# Designing a minibinder for an archaeal dihydrofolate reductase

The target is dihydrofolate reductase from Archaea.

Target sequence: MSGTILAAVSPDRVIGRDGGIPWHYPGDLQRFKRLTLGHTIIMGRRTWESLPRKPLPGRRNLVLTSRPLDGVECFATLAEAVAAAEGELFFIGGARLYAEAFGVADCIDLVLVPDEVPVEGSVLFPHIPDGWVAGAAEPHPDEPALRLQRWRRG

Starting binder sequence: MVSEEEAFKKAEKLFLEAYEEAKKYGLPEKIFRKAIEEAGAYLEKHIEDPKFLKQAKEALNKTKEKIKGKEDPDEIFEIMLKGLYQFFLL

The predicted pose of the binder on its target:
């Protein structure tokens, strides 16, 4: 079983603002679908509630919440969700889930967006702990303004 | 009956046409609201899946609320495209 943290982050580590994504990159949405289709996605309750279409089709959707939701697999803890998952796992947010996932993921797959977004009032990607090693930033295949940077444990 | 891809292309076309009209004539919120209503009517007529239709109409309503009171057609169009693409491309 392998686990990947997927996140798009601004230069100041913003991942969300005003209940949504503060930028617009269709090619990155397509990349997200391409990577996750046929696999398991794990998310916090707020991220689930933010989805315009839920569950996301063609993927096994797991939601972390202490209060069960009808119509979706819910788990009170990340450990329980990971234990129930099979195959490839993708941790898709929000910030609390990302912070917990550093302890179980094999890879952090960051999309570096150039958009400057105010830090105040925003949701931030947590600081990556010691023991993770940044790869080179590479061009995004579908969005010329974006870079990809993968992190692995050292 | 239409596929999700046909629904996406139709909604995108309606939104692009509204953008061109709003840039040309002004009244951007009114023009874009009309495009949202036309997209909703198209989906109601051609989509059988009740869950897809319900969620699509909810997404259209959220977009309608987000553009309320805005006057810049570029800003409104960006909001419209974000909603459209997040619904169809995720």
């Amino acid at each position: 079983m392998s686990g990947t943290i997927l996140a798009a982050v601004s230069p100041d580590r913003v991942i969300g603002r005003d209940g949504g994504i503060p930028w617009h990159y269709p090619g990155d949405l397509q990349r997200f679908k391409r990577l996750t289709l046929g696999h398991t996605i794990i998310m916090g309750r707020r991220t689930w509630e933010s989805l315009p279409r839920k569950p996301l089709p063609g993927r096994r959707n797991l939601v972390l919440t202490s209060r069960p939701l009808d119509g979706v697999e819910c788990f009170a803890t990340l450990a329980e969700a990971v234990a129930a998952a099979e195959g490839e796992l993708f941790f898709i947010g929000g910030a609390r889930l990302y912070a917990e996932a550093f302890g179980v993921a094999d890879c952090i797959d960051l999309v570096l967006v150039p958009d400057e977004v105010p830090v105040e009032g925003s949701v931030l990607f947590p600081h990556i702990p010691d023991g993770w090693v940044a790869g080179a930033a590479e061009p995004h295949p579908d969005e010329p303004a974006l870079r990809l940077q993968r992190w692995r444990r050292g | 009956m239409v596929s999700e891809e046909e629904a996406f292309k139709k909604a995108e076309k309606l939104f692009l046409e509204a953008y061109e009209e709003a840039k040309k004539y002004g009244l951007p919120e009114k023009i874009f609201r009309k495009a949202i209503e036309e997209a909703g009517a198209y989906l109601e007529k051609h989509i059988e899946d009740p869950k897809f239709l319900k969620q699509a109409k909810e997404a259209l309503n959220k977009t309608k609320e987000k553009i309320k009171g805005k006057e810049d057609p570029d800003e409104i169009f960006e909001i419209m495209l974000k909603g459209l693409y997040q619904f169809f491309l995720l």

Every structure and outcome here comes from computational prediction, and none is measured.

1. The first variant combines L16E, Q55L and K82Q. The binder's L16 has no steady target contact, Q55 rests against target R53 and hydrogen-bonds to the K54 backbone, and K82 leans on target H24. Do these swaps tend to improve or spoil binding? They are predicted to spoil it, so the starting design remains the running best. Q82 keeps the H24 contact and bonds to the target's W23 backbone, but L55 only grazes its neighbors, and binder F87 loses target P52. Leucine's side chain cannot hydrogen-bond, which may contribute.

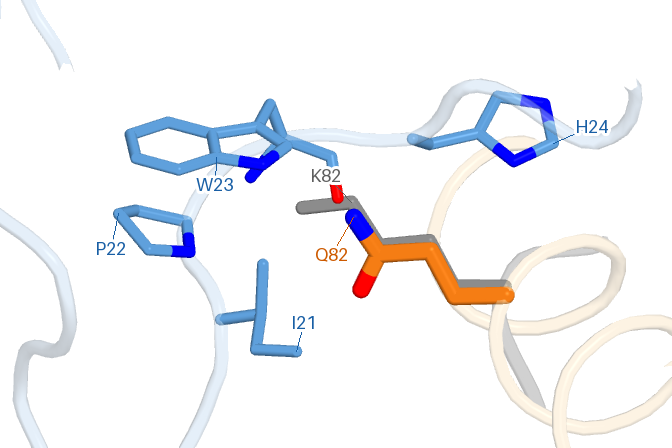
K82Q beside target W23 and H24, with the old side chain gray, the new one orange and target residues blue. Only one of the repeated predictions is pictured each time, with dashes for its possible hydrogen bonds; the text counts only contacts that most of the models share.

2. Next come E4R, K82A and F88G. E4, in the binder's first helix, forms a salt bridge with target R53, while in its fourth helix K82 meets target H24 and F88 brushes target K33. Is this variant likely to gain or lose affinity? It is predicted to lose a great deal, and is dropped. No reliable bound arrangement emerges. Reversing the charge opposite R53 could cause repulsion, and glycine could loosen the helix.

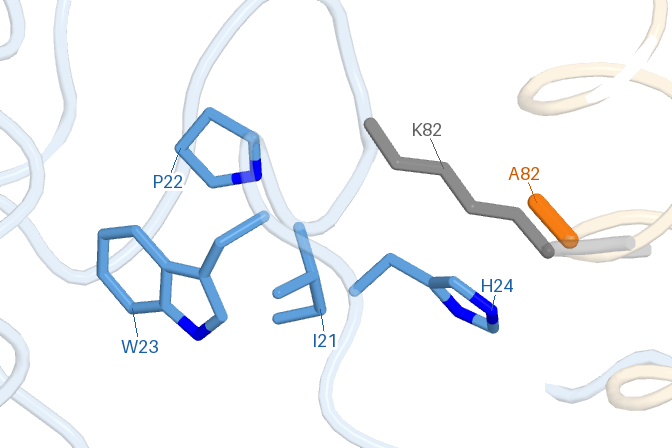
K82A, overlaid on the earlier design's pose, near target I21 through H24.

3. Y85W, F87Y and L89Q all alter the binder's fourth helix. Y85 lies against target H24 and P26, F87 against target P52 and R53, and L89 against target P26 and L29. What is the predicted consequence for binding, in brief? A steep decline. The variant cannot be placed confidently on the target. Extra bulk at 85 or added polarity at 87 and 89 might disturb the packing.

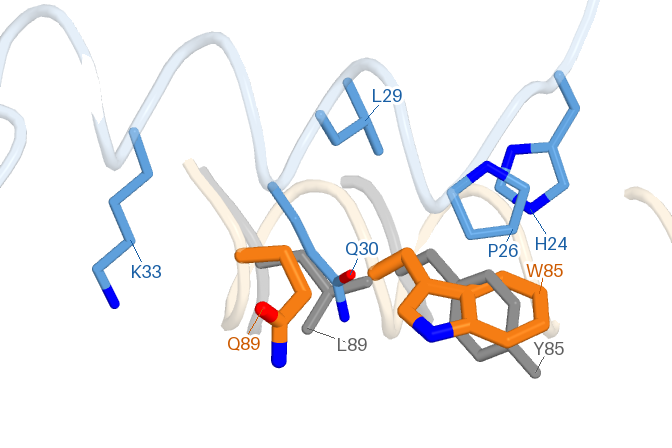
Y85W and L89Q with target H24, P26, L29, Q30 and K33.

4. Y85M, F88Q and L90F change the binder's ring beside target H24 and P26, its light contact with target K33, and its last residue. That residue, L90, nestles against target L29 and F32, and its backbone hydrogen-bonds to target R59. Is the combination neutral for binding? No, it is predicted to be severely detrimental. The new contacts are too uncertain to read, but losing the flat ring at 85 and crowding position 90 are both possible causes.

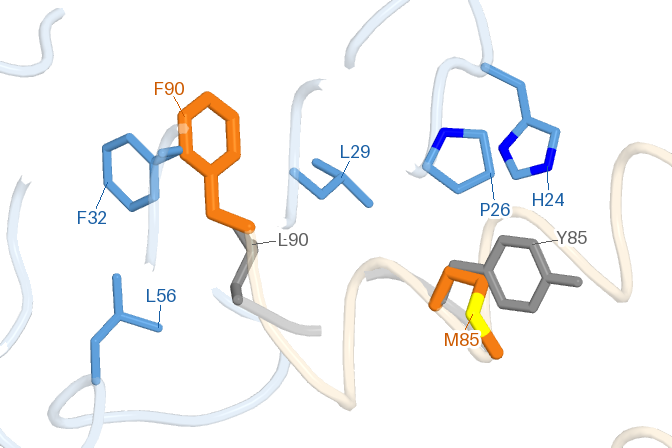
L90F and Y85M, overlaid on the earlier design's pose, with target H24, P26, L29, F32 and L56.

5. E78R, Y85D and L89P replace a binder glutamate with no steady target contact and the two residues resting on target P26. Would they be worth keeping? No, predicted binding falls sharply, and no dependable complex appears. Proline tends to disrupt helices, and a short, charged aspartate is probably a poor substitute for tyrosine's broad surface.

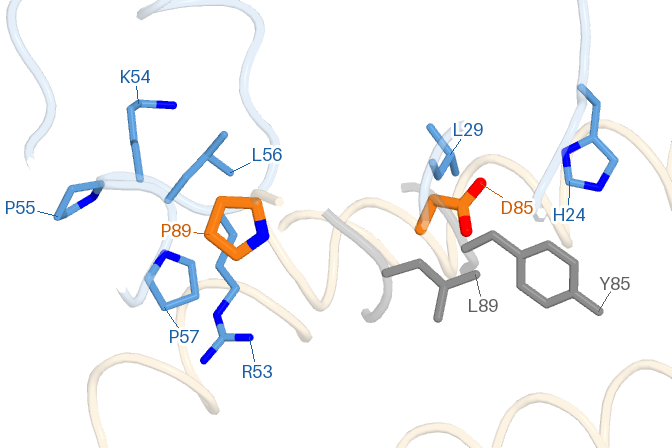
L89P and Y85D, overlaid on the earlier design's pose, with target H24, L29 and R53 through P57.

6. K82N alone shortens and neutralizes the binder lysine lying against target H24. Does it tend to help or hurt binding? In the prediction it seems to do neither, and the starting design stays. N82 still rests on H24, suggesting that this design needs neither lysine's length nor its charge here.

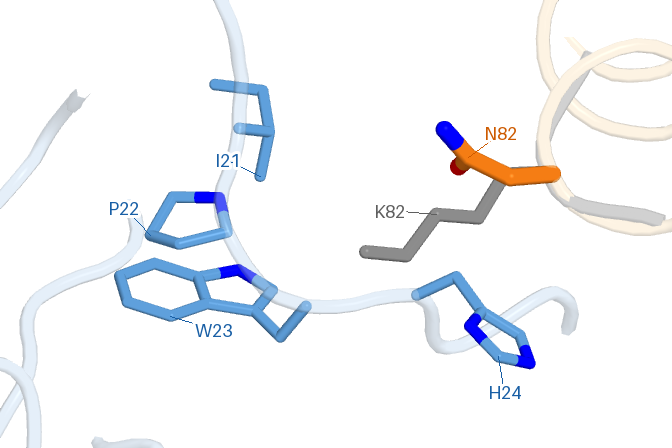
K82N beside target I21, P22, W23 and H24.

7. P28A and Y42E change second-helix binder residues without steady target contacts, while Q86M replaces a fourth-helix glutamine that skims target I21, L29 and P52. Is affinity likely to rise or fall? Probably neither: predicted affinity holds, and the swaps are not adopted. M86 settles against target L29, but binder Q55 stops packing against target R53 and binder L89 loses target P26. The gain and losses may cancel.

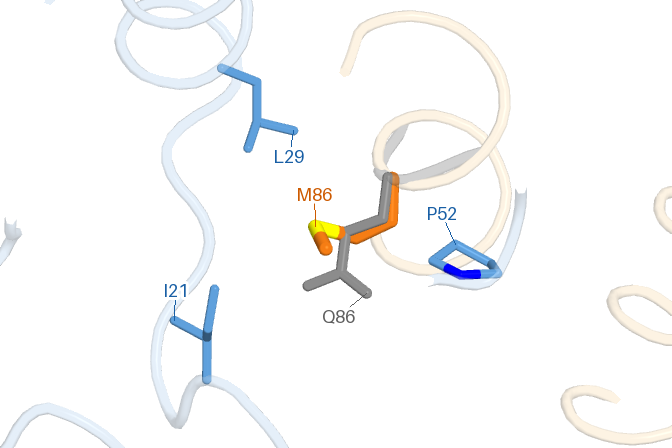
Q86M among target I21, L29 and P52.

8. L90D puts aspartate at the binder's tip, where leucine touches target L29 and F32 and bonds through its backbone to target R59. What happens to predicted binding? Collapse. No trustworthy pose remains, and this time a single swap is responsible. Although R59 is nearby and positive, the greasy L29 and F32 surface probably needs a hydrophobic partner, and burying a carboxylate there would be costly.

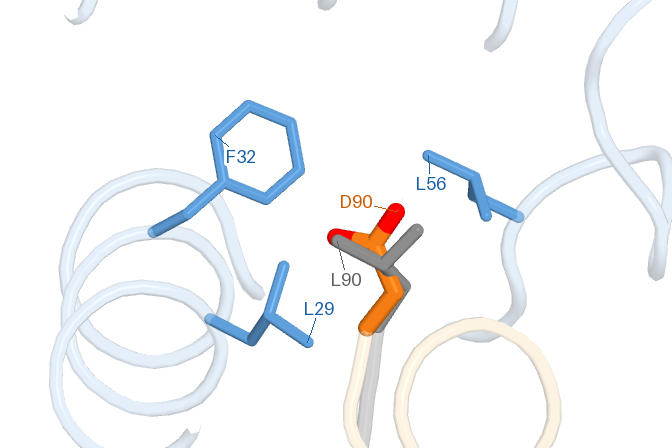
L90D with target L29, F32 and L56.

9. L81H replaces a leucine in the binder's fourth helix that sits against target H24. Is this a neutral change? No, it is predicted to be beneficial, and the variant becomes the running best. H81 hydrogen-bonds to H24, which leucine's side chain cannot do. That polar pairing appears to outweigh binder L89 losing its close packing against target P26 and L29.

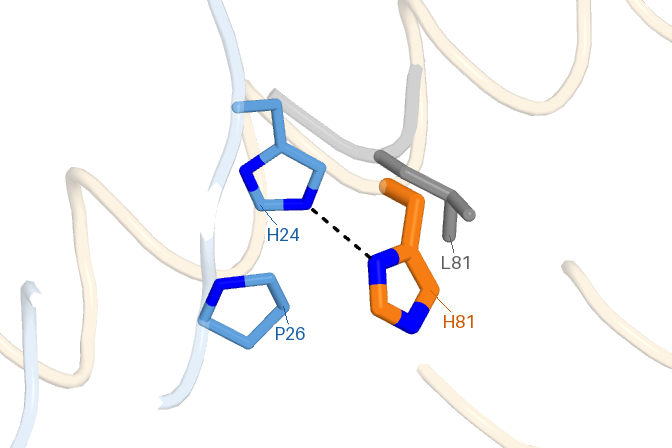
L81H beside target H24 and P26.

10. This variant carries H81N, L89R and L90V. Binder H81 bonds to target H24, L89 now only brushes target L29, Q30 and K33, and L90 contacts target L29, F32 and R59. Are the swaps worth adopting? No, predicted binding declines. N81 scarcely reaches H24, and R89 makes only glancing contacts. V90 keeps L29 and the R59 bond, but trades F32 for target R53 and L56. The shorter side chains at 81 and 90 may both contribute.

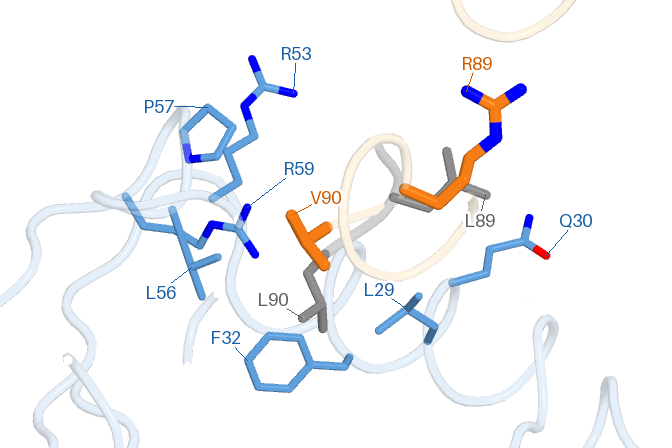
L90V and L89R near target L29, F32, R53, L56 and R59.

11. K51H, E78Y and L89V arrive together. K51, in the binder's third helix, grazes target K54 and P55, E78 now rests on target H24, and L89 lightly touches target L29, Q30 and K33. Do they tend to improve or spoil binding? They are predicted to improve it, and all three join H81 in the running best. H51 hydrogen-bonds to the K54 backbone, Y78 lies against H24 and bonds to its backbone, and V89 fits against L29 and Q30. Exposed loop backbone plausibly suits these polar rings, though no single swap can take the credit.

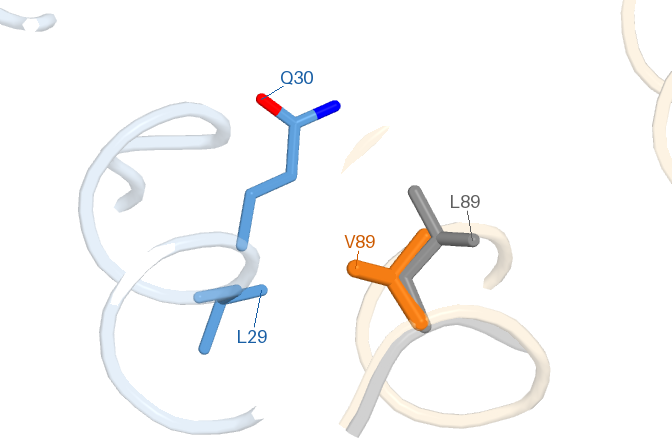
L89V with target L29 and Q30.

12. H81L restores the binder's original leucine in place of the histidine bonded to target H24. Is the variant likely to gain or lose affinity? It is expected to lose affinity, so H81 stays. L81 makes only faint contact with H24. Histidine has now beaten leucine in two backgrounds, supporting the idea that its hydrogen bond matters.

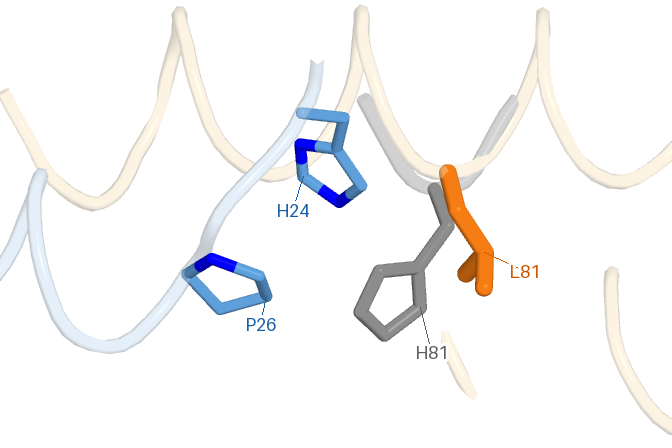
H81L beside target H24 and P26.

13. I47L, in a binder loop, and K62R, in the third helix, accompany K82N. Neither I47 nor K62 has a steady target contact, while K82 now hydrogen-bonds to the target's I21 backbone as well as leaning on H24. What is the predicted effect on binding, briefly? A large decline. R62 gains a bond to the target's P52 backbone, and N82 touches and bonds to H24, but the I21 bond disappears. That loss is a plausible cause, though three swaps leave room for doubt.

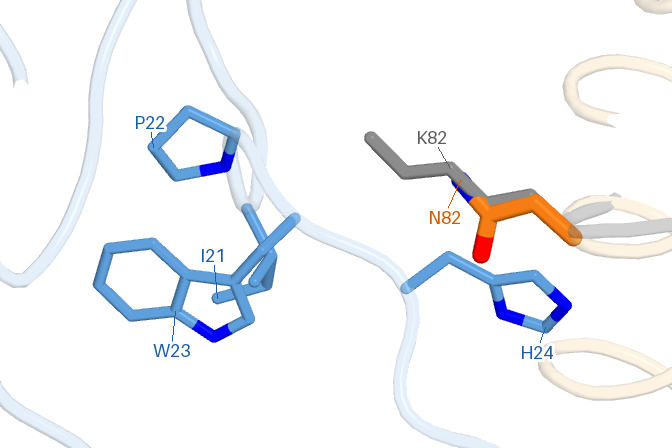
K82N with target I21 through H24.

14. K82N is now made alone on the running best, replacing the binder lysine that spans target I21 and H24. Is it neutral for binding? No, it is predicted to be strongly detrimental, and K82 stays. N82 again bonds to H24, but seems too short to reach I21. The same swap is neutral in variant 6, where lysine has no I21 bond to lose, so its cost appears to depend on the surrounding design.

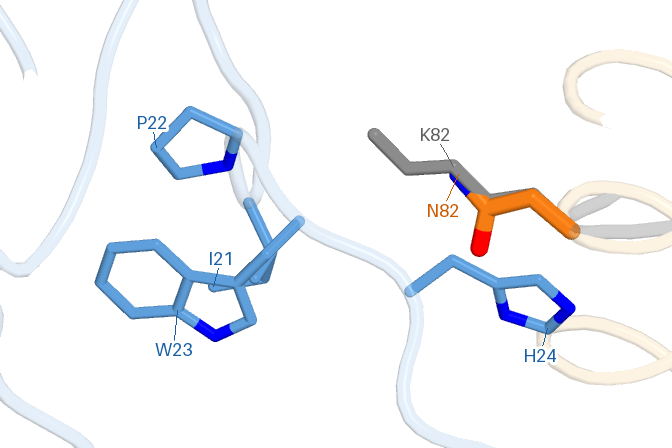
K82N near target I21, P22, W23 and H24.

15. E4Y, H51W and K82Y put large aromatics where the binder has a salt bridge to target R53 and hydrogen bonds to the target's K54 and I21 backbones, respectively. Would this set be worth keeping? No, predicted binding drops steeply, leaving no convincing bound structure. The rings probably cannot reproduce those polar interactions, though their separate effects are unknown.

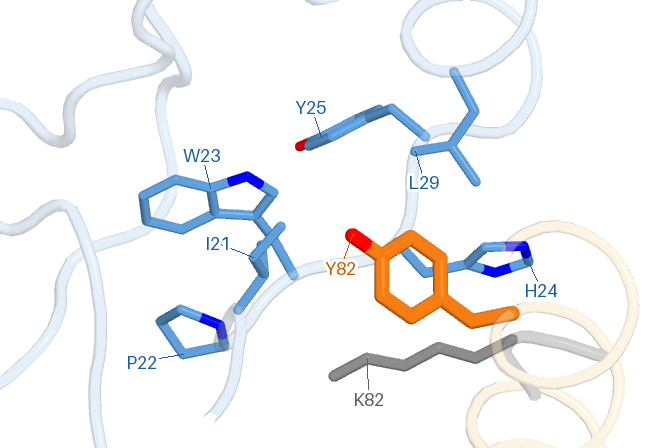
K82Y with target I21 through Y25 and L29.

16. F52V and T63F alter the binder's third helix, and Q86Y its fourth. F52 lies against target R53, T63 has no steady contact, and Q86 skims target L29 and P52. Do these swaps tend to help or hurt binding? They are predicted to hurt it, and are dropped. Yet V52 still meets R53, Y86 presses against target I21, L29 and P52, and binder Y85 gains target L29. The contacts do not explain the decline.

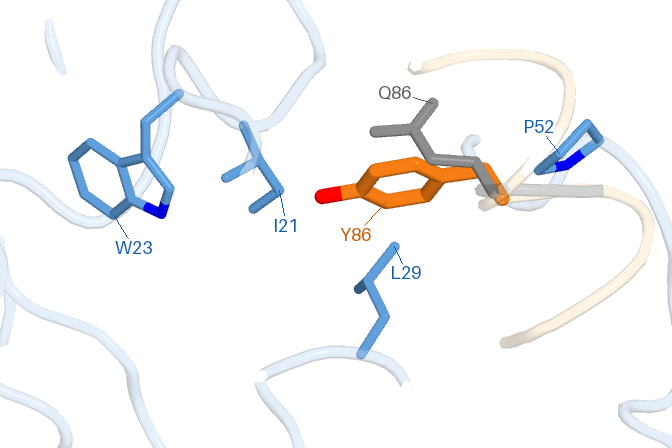
Q86Y among target I21, W23, L29 and P52.

The best design overall is variant 11, which carries K51H, E78Y, L81H and L89V. It is predicted to bind better than the starting design, with a confidently modelled interface.

Final binder sequence: MVSEEEAFKKAEKLFLEAYEEAKKYGLPEKIFRKAIEEAGAYLEKHIEDPHFLKQAKEALNKTKEKIKGKEDPDEIFYIMHKGLYQFFVL

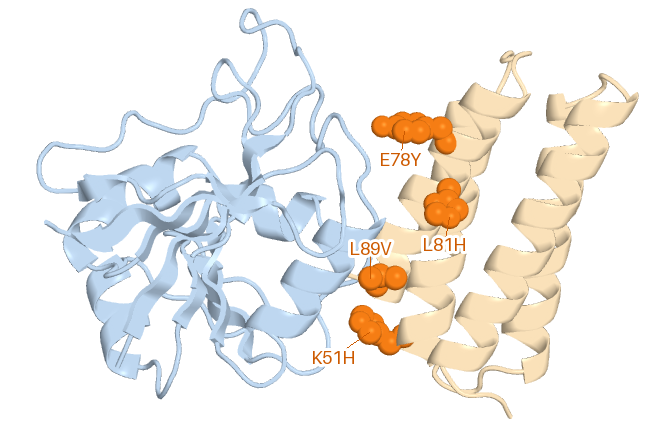
The final complex, with the target pale blue, the binder pale orange and side chains that differ from the start as orange spheres.

What does this target want from a binder? Around its I21 to H24 loop, the predictions favor side chains that can hydrogen-bond: histidine at binder position 81 for target H24, and a long lysine at 82 for the target's I21 backbone. Single swaps support both. Binder Y78 and Y85 add aromatic packing against H24, though they are tested only in combinations.

At the target's P52 to K54 stretch, the favored design offers an acidic E4 to R53, aromatic packing from F52 and F87, and polar H51 and Q55 for the K54 backbone. At the binder's tip, it uses aliphatic side chains: V89 against target L29 and Q30, and L90 against target F32 and L56, with its backbone bonded to target R59.

The predictions argue against aspartate at binder position 90, a return to leucine at 81, and shortening K82 once it reaches target I21. Every combination that replaces binder E4 or Y85 also fares much worse. Extra contacts alone are an unreliable guide, and a swap that looks harmless in one design needs checking again after its neighbors change.